# Side-chain substitutions in a minibinder for a dinoflagellate DUF6827 protein

The target was a DUF6827 domain-containing protein from Dinophyceae, possibly a single domain of it. Its site was a helical surface with a largely nonpolar patch beside a mostly acidic one.

Target sequence: MAPSANLVTRPGSVRSYITVQKYGRDDVLTHLDAYHATVMSTNWADYLNLVYSVPFWEAELEKLTSVVQPYLHEKEVGAKFAEVQEMMDVFYECEDVRDHLNELAELATRASGFMGTGFQAEEKVENMDDHAKQCAEAYGKLLEKHPDFKPKIEQTVGHGLAILRQKHKFKFGSMHRYFY

Starting binder, 73 residues: MFEELVMHLPYLNEEEKKVFAKIHRKARKLWREYKKSGDEEALREAEAYIAMLREMLARAKARAEAEEGGGPQ

This is the structural model for those sequences.
């Protein structure tokens, strides 16, 4: 049971909500709220643990998308579903930038020691400041586009940018007022 | 499909898990692109990454079975 305490990564728990044969309006609202809470409660920067969860989140979202259709005309259901969709869009955009930042940090570490697959490290090192600028720009756009998700975006992406600047001395301009 | 792949993740060591996570995410992103736009090249690339993941898991599972005495039996 301990490994399955995560409702989203526990197929039976999530499956019970969505694979239950009967979906009324209130069941749909309950499932939307539970889905949102589960994703929001997870550390989006923890990519190794997320690999266990995200495939089930995606399968669950697909099922949830199907069962909400009869009720989407209702303002409350439509608004909650739209909020779930925005949350997932933000999550995916954060994943893209997070992973890019992690790759840059790994390459910077290897470049100082130069022990791994040197060919790949050399290729990435040649453009690393430009890549860091791209990450900083994407971070700023995320904050502007999704102000309600600022704490999540900062937790997921902002910390990684700070590491690049402080520890690895990356130069990405200011991109600017979005990063301390 | 992507759920089934992660059920075998415990066979991977820490370095393999990092590589797996990167490839798995790339495959998922390409799959989403295919479903959104019908881009057949995205599907082909996603399938290639999925094949890499399956081979990676197969090697790790075989290694684990050999180490545990679960060998060819």
């Amino acid at each position: 049971m301990a490994p399955s305490a995560n409702l989203v990564t526990r197929p039976g728990s999530v499956r019970s909500y969505i694979t239950v044969q009967k979906y009324g309006r209130d069941d749909v609202l309950t499932h939307l709220d539970a889905y949102h809470a589960t994703v929001m409660s997870t550390n989006w920067a923890d990519y190794l643990n997320l690999v266990y969860s995200v495939p089930f989140w995606e399968a669950e979202l697909e099922k949830l998308t199907s069962v909400v259709q009869p009720y989407l005309h209702e303002k409350e259901v439509g608004a909650k579903f739209a909020e779930v969709q925005e949350m997932m869009d933000v999550f995916y955009e954060c994943e893209d930038v997070r992973d890019h930042l992690n790759e840059l940090a790994e390459l910077a570490t290897r470049a100082s020691g130069f022990m791994g697959t040197g060919f790949q490290a050399e290729e990435k090192v040649e453009n690393m400041d430009d890549h860091a600028k791209q990450c900083a720009e994407a971070y700023g756009k995320l904050l502007e586009k999704h102000p309600d998700f600022k704490p999540k975006i900062e937790q997921t992406v902002g910390h990684g940018l700070a590491i690049l600047r402080q520890k690895h001395k990356f130069k990405f301009g200011s991109m600017h007022r979005y990063f301390y | 499909m992507f759920e089934e792949l992660v059920m075998h993740l415990p066979y991977l060591n820490e370095e393999e898990k990092k590589v797996f996570a990167k490839i798995h995410r790339k495959a998922r992103k390409l799959w989403r692109e295919y479903k959104k736009s019908g881009d057949e090249e995205a599907l082909r690339e996603a399938e290639a990454y999925i094949a890499m993941l399956r081979e990676m898991l197969a090697r790790a599972k075989a290694r684990a079975e050999a180490e545990e005495g679960g060998g060819p039996q």

The binder's first helix lay against the target's Val51, Tyr52, Pro55 and Phe56, while its second reached across to the target's Glu58, Glu95, Asp96 and Asp99. All structures and binding outcomes here were computed, not measured. Each candidate was made from, and compared with, the best design so far.

## Leu9Met, Asn13Arg and Arg25His

Together, these substitutions were predicted to stabilize the complex, and all three were carried forward. The binder's Arg25 had formed a salt bridge with the target's Asp99 but sat near the like-charged Arg98. His25 hydrogen-bonded to both and touched Tyr47, plausibly relieving repulsion.

Met9 kept leucine's contacts with the target's Val51 and Tyr52, and loop position 13 made no steady contact before or after. No single substitution could be credited.

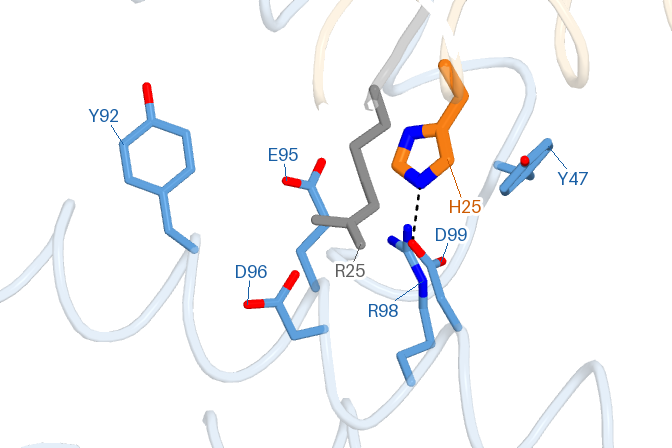
Arg25His among target residues including Tyr47, Arg98 and Asp99, with the old side chain gray, the new one orange and the target's residues blue. Throughout, dashed lines are the polar contacts of just the one model drawn; the text goes by what most predictions agree on, which may be fewer bonds.

## Arg32Phe

This candidate was predicted to destabilize the complex greatly. The binder's Arg32 had rested against the target's Tyr92, whereas phenylalanine lay against Glu58. An uncharged ring probably made a poorer neighbor for that carboxylate than arginine had.

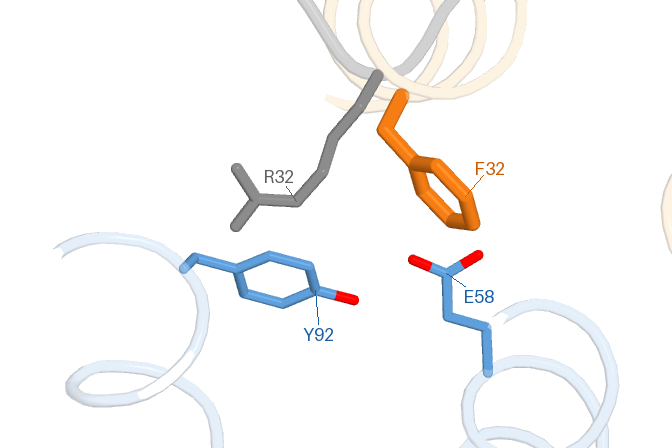
Arg32Phe with the target's Glu58 and Tyr92.

## Val6Trp, Ala21Met and His25Tyr

A large predicted destabilization followed. Of valine's target partners, Val51, Tyr52 and Phe56, Trp6 retained only Phe56. Met21 added a contact with Tyr52, while Tyr25 hydrogen-bonded to Glu95 and Arg98 but lost Asp99.

The binder shifted, and its Phe2 and Glu3 left the target's Pro55. The combined bulk may have prevented the original fit.

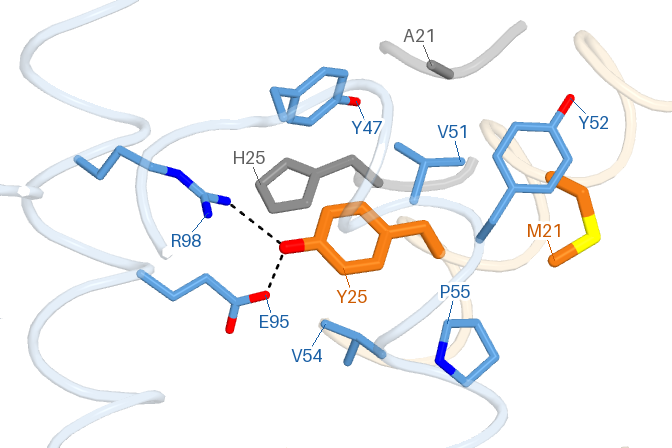
His25Tyr and Ala21Met near target residues including Tyr47, Val51, Tyr52, Glu95 and Arg98.

## Glu3Asn

Asparagine here was predicted to destabilize the complex. The binder's Glu3 had lain against the target's Pro55 and Phe56, and the shorter Asn3 reached only Pro55. The substitution also removed a negative charge, so length was not necessarily the cause.

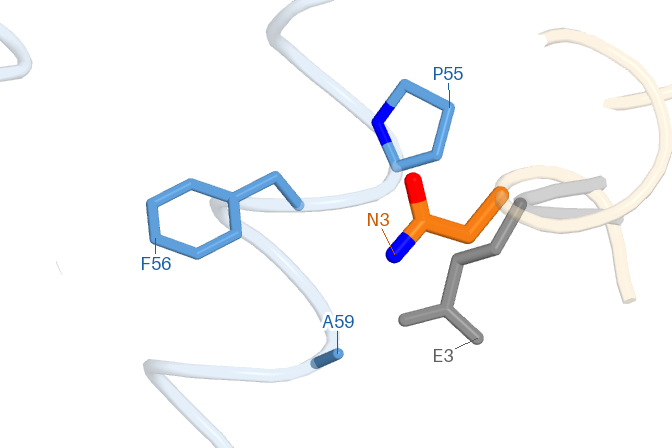
Glu3Asn beside the target's Pro55, Phe56 and Ala59.

## Ala21Phe, His24Phe and Arg32Trp

With these aromatic residues, the modelled complex was strongly destabilized. Phe21 spread from the target's Val51 to Tyr47, Leu48 and Tyr52, Phe24 added Pro55 to its Val51 contact, and Trp32 stayed against Tyr92. More contact thus did not mean a better design. Losing the binder's Arg32 might have outweighed the added packing, although its share was not isolated.

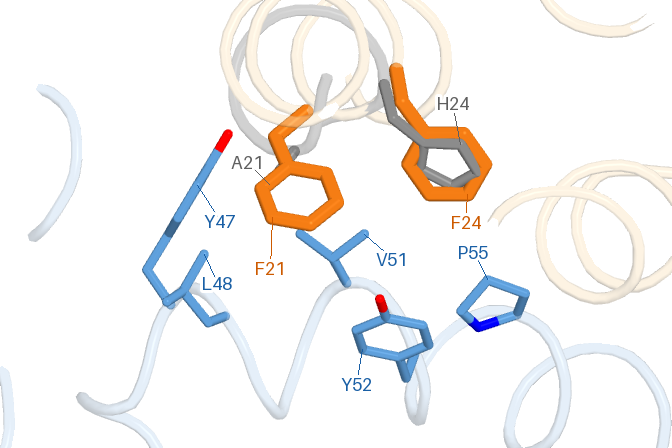
Ala21Phe and His24Phe with the target's Tyr47, Leu48, Val51, Tyr52 and Pro55.

## Ala21Phe, Arg28Asn and Lys29Tyr

This combination was predicted to destabilize the complex severely, and the binder could not be placed reliably. Its Ala21 had touched the target's Val51, Arg28 had formed salt bridges with Glu58 and Glu95, and Lys29 with Asp96 and Asp99. Removing both charges opposite the acidic patch was a plausible cause, but the new contacts could not be interpreted.

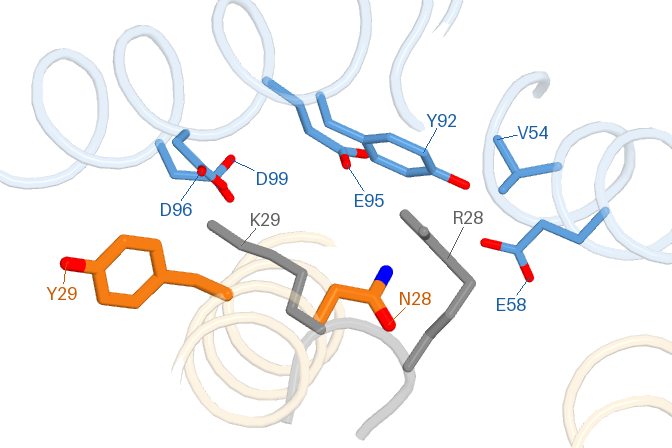
Arg28Asn and Lys29Tyr with target residues including Glu58, Glu95, Asp96 and Asp99.

## Glu3Met

The prediction for methionine was a destabilized complex. Like glutamate, it lay against the target's Pro55 and Phe56, so the contacts did not explain the loss. Since asparagine had also fared worse, the binder's negative charge may have mattered here.

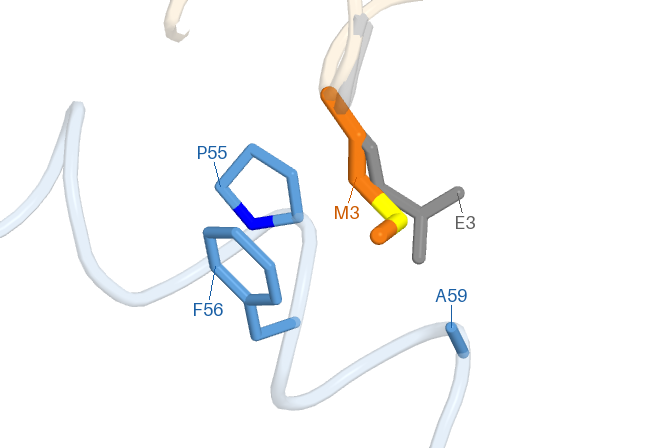
Glu3Met beside the target's Pro55, Phe56 and Ala59.

## Lys17Glu

Reversing this charge left predicted stability essentially unchanged. The binder's Lys17 had only grazed the target's Tyr52, whereas Glu17 hydrogen-bonded to it and touched Leu48. Elsewhere, the binder's Lys29 lost its packing against the target's Glu95. The new contacts brought no net benefit, and lysine was retained.

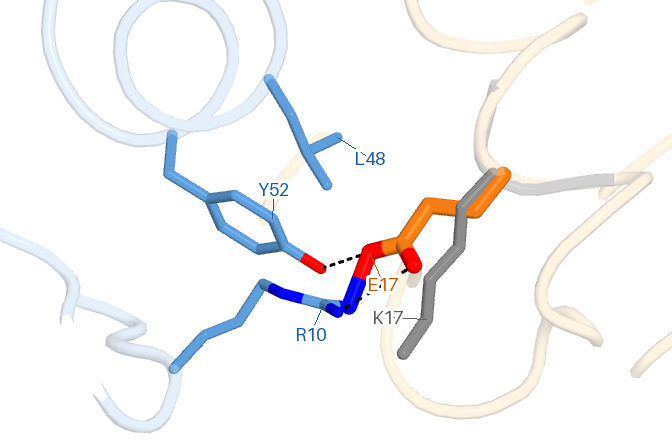
Lys17Glu near the target's Arg10, Leu48 and Tyr52, with the old binder superimposed on the new pose.

## His25Trp

Tryptophan was predicted to destabilize the complex. It reached the target's Leu50, Val54 and Phe91 but gave up histidine's hydrogen bonds to Arg98 and Asp99. The binder shifted, pulling its Phe2 from the target's Pro55 and its Glu3 from Phe56. As in the candidate containing Tyr25, a larger ring apparently gained local packing at the expense of the first helix.

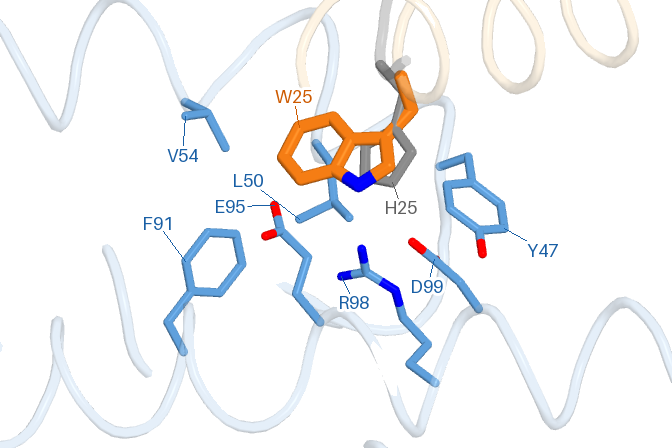
His25Trp among target residues including Leu50, Val54, Phe91, Arg98 and Asp99.

## Arg28Leu

The complex was predicted to be about as stable as before. Leucine lost arginine's salt bridges with the target's Glu58 and Glu95 and only brushed Val54 and Glu58. However, the binder's Arg32, one helical turn away, took up bridges to both glutamates, which probably compensated. Arg28 stayed in the best design so far.

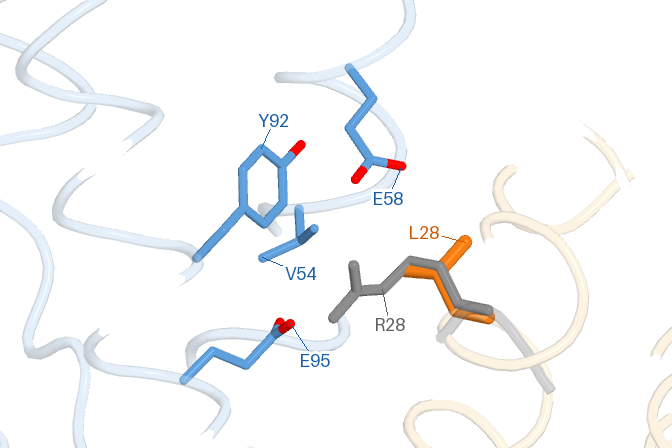
Arg28Leu with the target's Val54, Glu58, Tyr92 and Glu95.

## Lys29Tyr

On its own, this substitution was predicted to destabilize the complex sharply. The binder's Lys29 had lain along the target's Glu95 and formed salt bridges with Asp96 and Asp99. Tyrosine merely rested against Asp96. A flexible, positively charged side chain appeared to suit this cluster of carboxylates much better than a neutral ring.

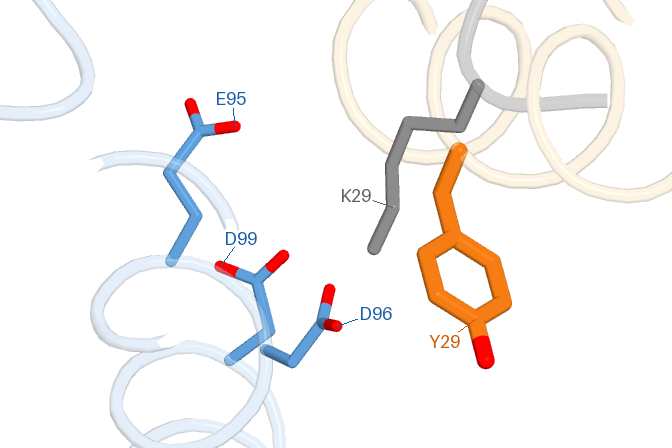
Lys29Tyr facing the target's Glu95, Asp96 and Asp99.

## His24Leu

Leucine was predicted to stabilize the complex, and this candidate became the best design so far. Both old and new side chains touched the target's Val51, but the binder's Val6 and Arg28 now also reached Pro55. Leucine is nonpolar and favors helices, so it may have matched the valine better and helped both helices settle against the target.

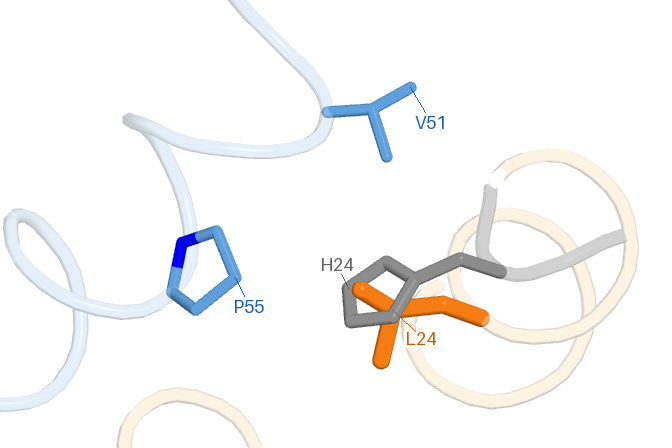
His24Leu beside the target's Val51 and Pro55.

## Glu3Leu, Lys29Gln and Arg32Asn

Strong destabilization was predicted for this set. Leu3 kept the target's Pro55 and Phe56 but lost Ala59. Gln29 replaced the salt bridges to Asp96 and Asp99 with hydrogen bonds, and Asn32 left Tyr92 to hydrogen-bond with Glu58. Neutral amides seemed poor stand-ins for positive charges, though Leu3 could also have contributed.

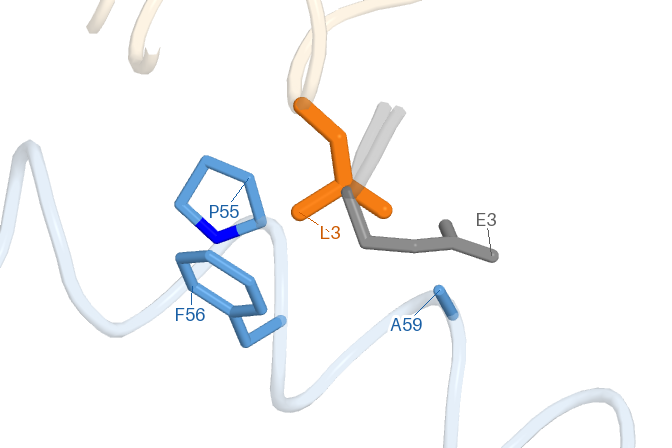
Glu3Leu beside the target's Pro55, Phe56 and Ala59.

## Ala21Gly, Lys29Leu and Arg32Leu

These substitutions, too, were predicted to destabilize the complex greatly. Leu29 made no salt bridges and only skimmed the target's Glu95 and Asp99, while Leu32 touched Glu58 as well as Tyr92. Position 21 had little contact before or after. Lost charge pairing was a likely cause, and glycine may also have loosened the binder's helix.

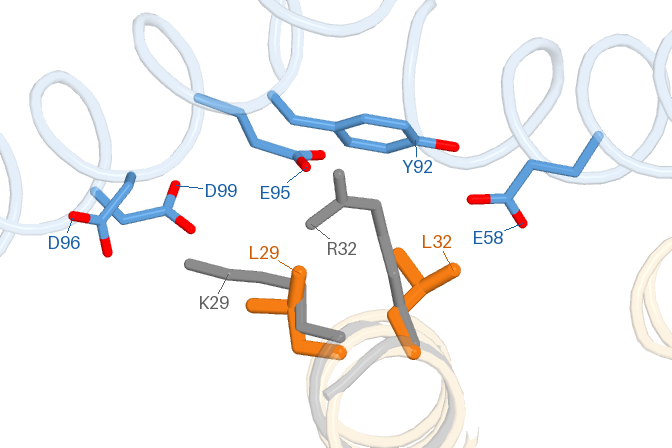
Arg32Leu and Lys29Leu with the target's Glu58, Tyr92, Glu95, Asp96 and Asp99.

## Arg32Glu

Charge reversal here gave a large predicted destabilization. Glu32 lost arginine's contact with the target's Tyr92 and sat near the like-charged Glu58. The binder's Lys29 also traded its salt bridge with the target's Asp99 for one with Glu95. Repulsion probably contributed, and the poor outcome with neutral phenylalanine suggested that the positive charge itself was valuable.

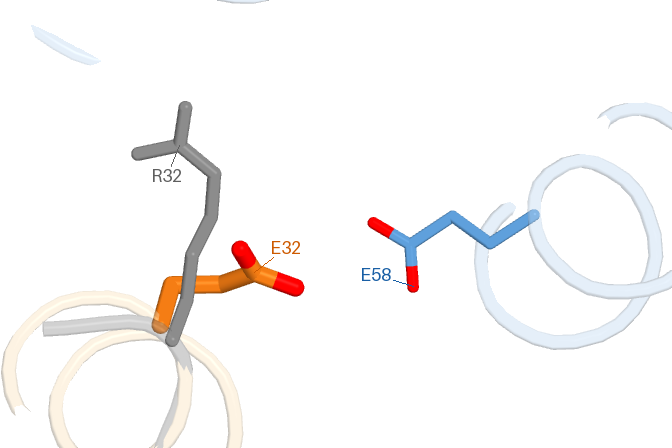
Arg32Glu near the target's Glu58, with the old binder superimposed on the new pose.

## Glu3Tyr, Ala21Pro and Arg28Met

The modelled complex was heavily destabilized by this combination. Tyr3 made no steady contact, Pro21 pressed against the target's Leu48, Val51 and Tyr52, and Met28 kept Pro55 but lost the salt bridges to Glu58 and Glu95. The binder shifted, and its Val6 left the target's Tyr52 and Pro55. Proline may have distorted the second helix, but its effect could not be separated from the others.

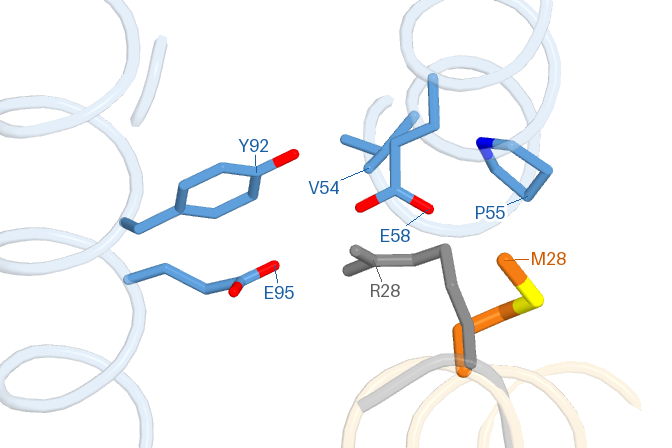
Arg28Met with the target's Val54, Pro55, Glu58, Tyr92 and Glu95.

## The resulting design

The best design overall carried Leu9Met, Asn13Arg, His24Leu and Arg25His. Its interface was modelled with confidence, and the complex was predicted to be far more stable than the starting one.

Final sequence: MFEELVMHMPYLREEEKKVFAKILHKARKLWREYKKSGDEEALREAEAYIAMLREMLARAKARAEAEEGGGPQ

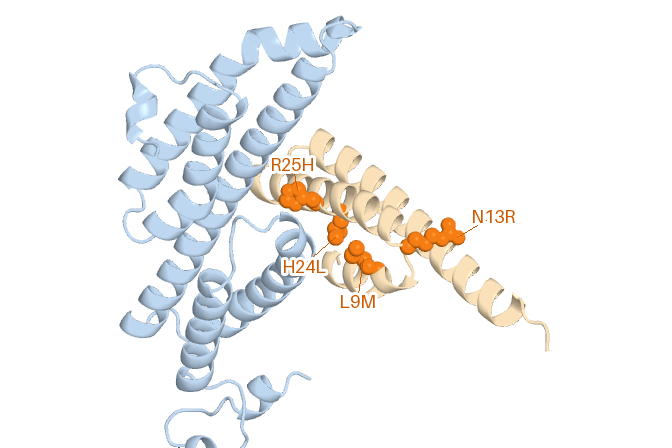
The whole final complex, with the target pale blue, the binder pale orange and the side chains that differ from the start as orange spheres.

## What this target wanted from a binder

Against the target's Val51, Tyr52, Pro55 and Phe56, the predictions favored nonpolar packing, supplied by the binder's Phe2, Val6, Met7, Met9 and Leu24. Of these, only Leu24 was tested alone. At binder position 3, glutamate was preferred to asparagine or methionine.

At the acidic patch, the predictions favored positive charge: the binder's Lys29 opposite the target's Asp96 and Asp99, and its Arg32 beside Tyr92 and near Glu58. The binder's Arg28 paired with Glu58 and Glu95, but leucine was tolerated there with Arg32 present. Between the patches, binder position 25 suited histidine, a compact ring able to hydrogen-bond with the target's Asp99.

The predictions argued against neutral or acidic replacements for the binder's Lys29 and Arg32, and against larger rings at position 25. Every replacement of its Ala21 also fared poorly, though always alongside other substitutions. Extra contacts were no guarantee of predicted stability, especially when they came with a shifted binder or lost charge.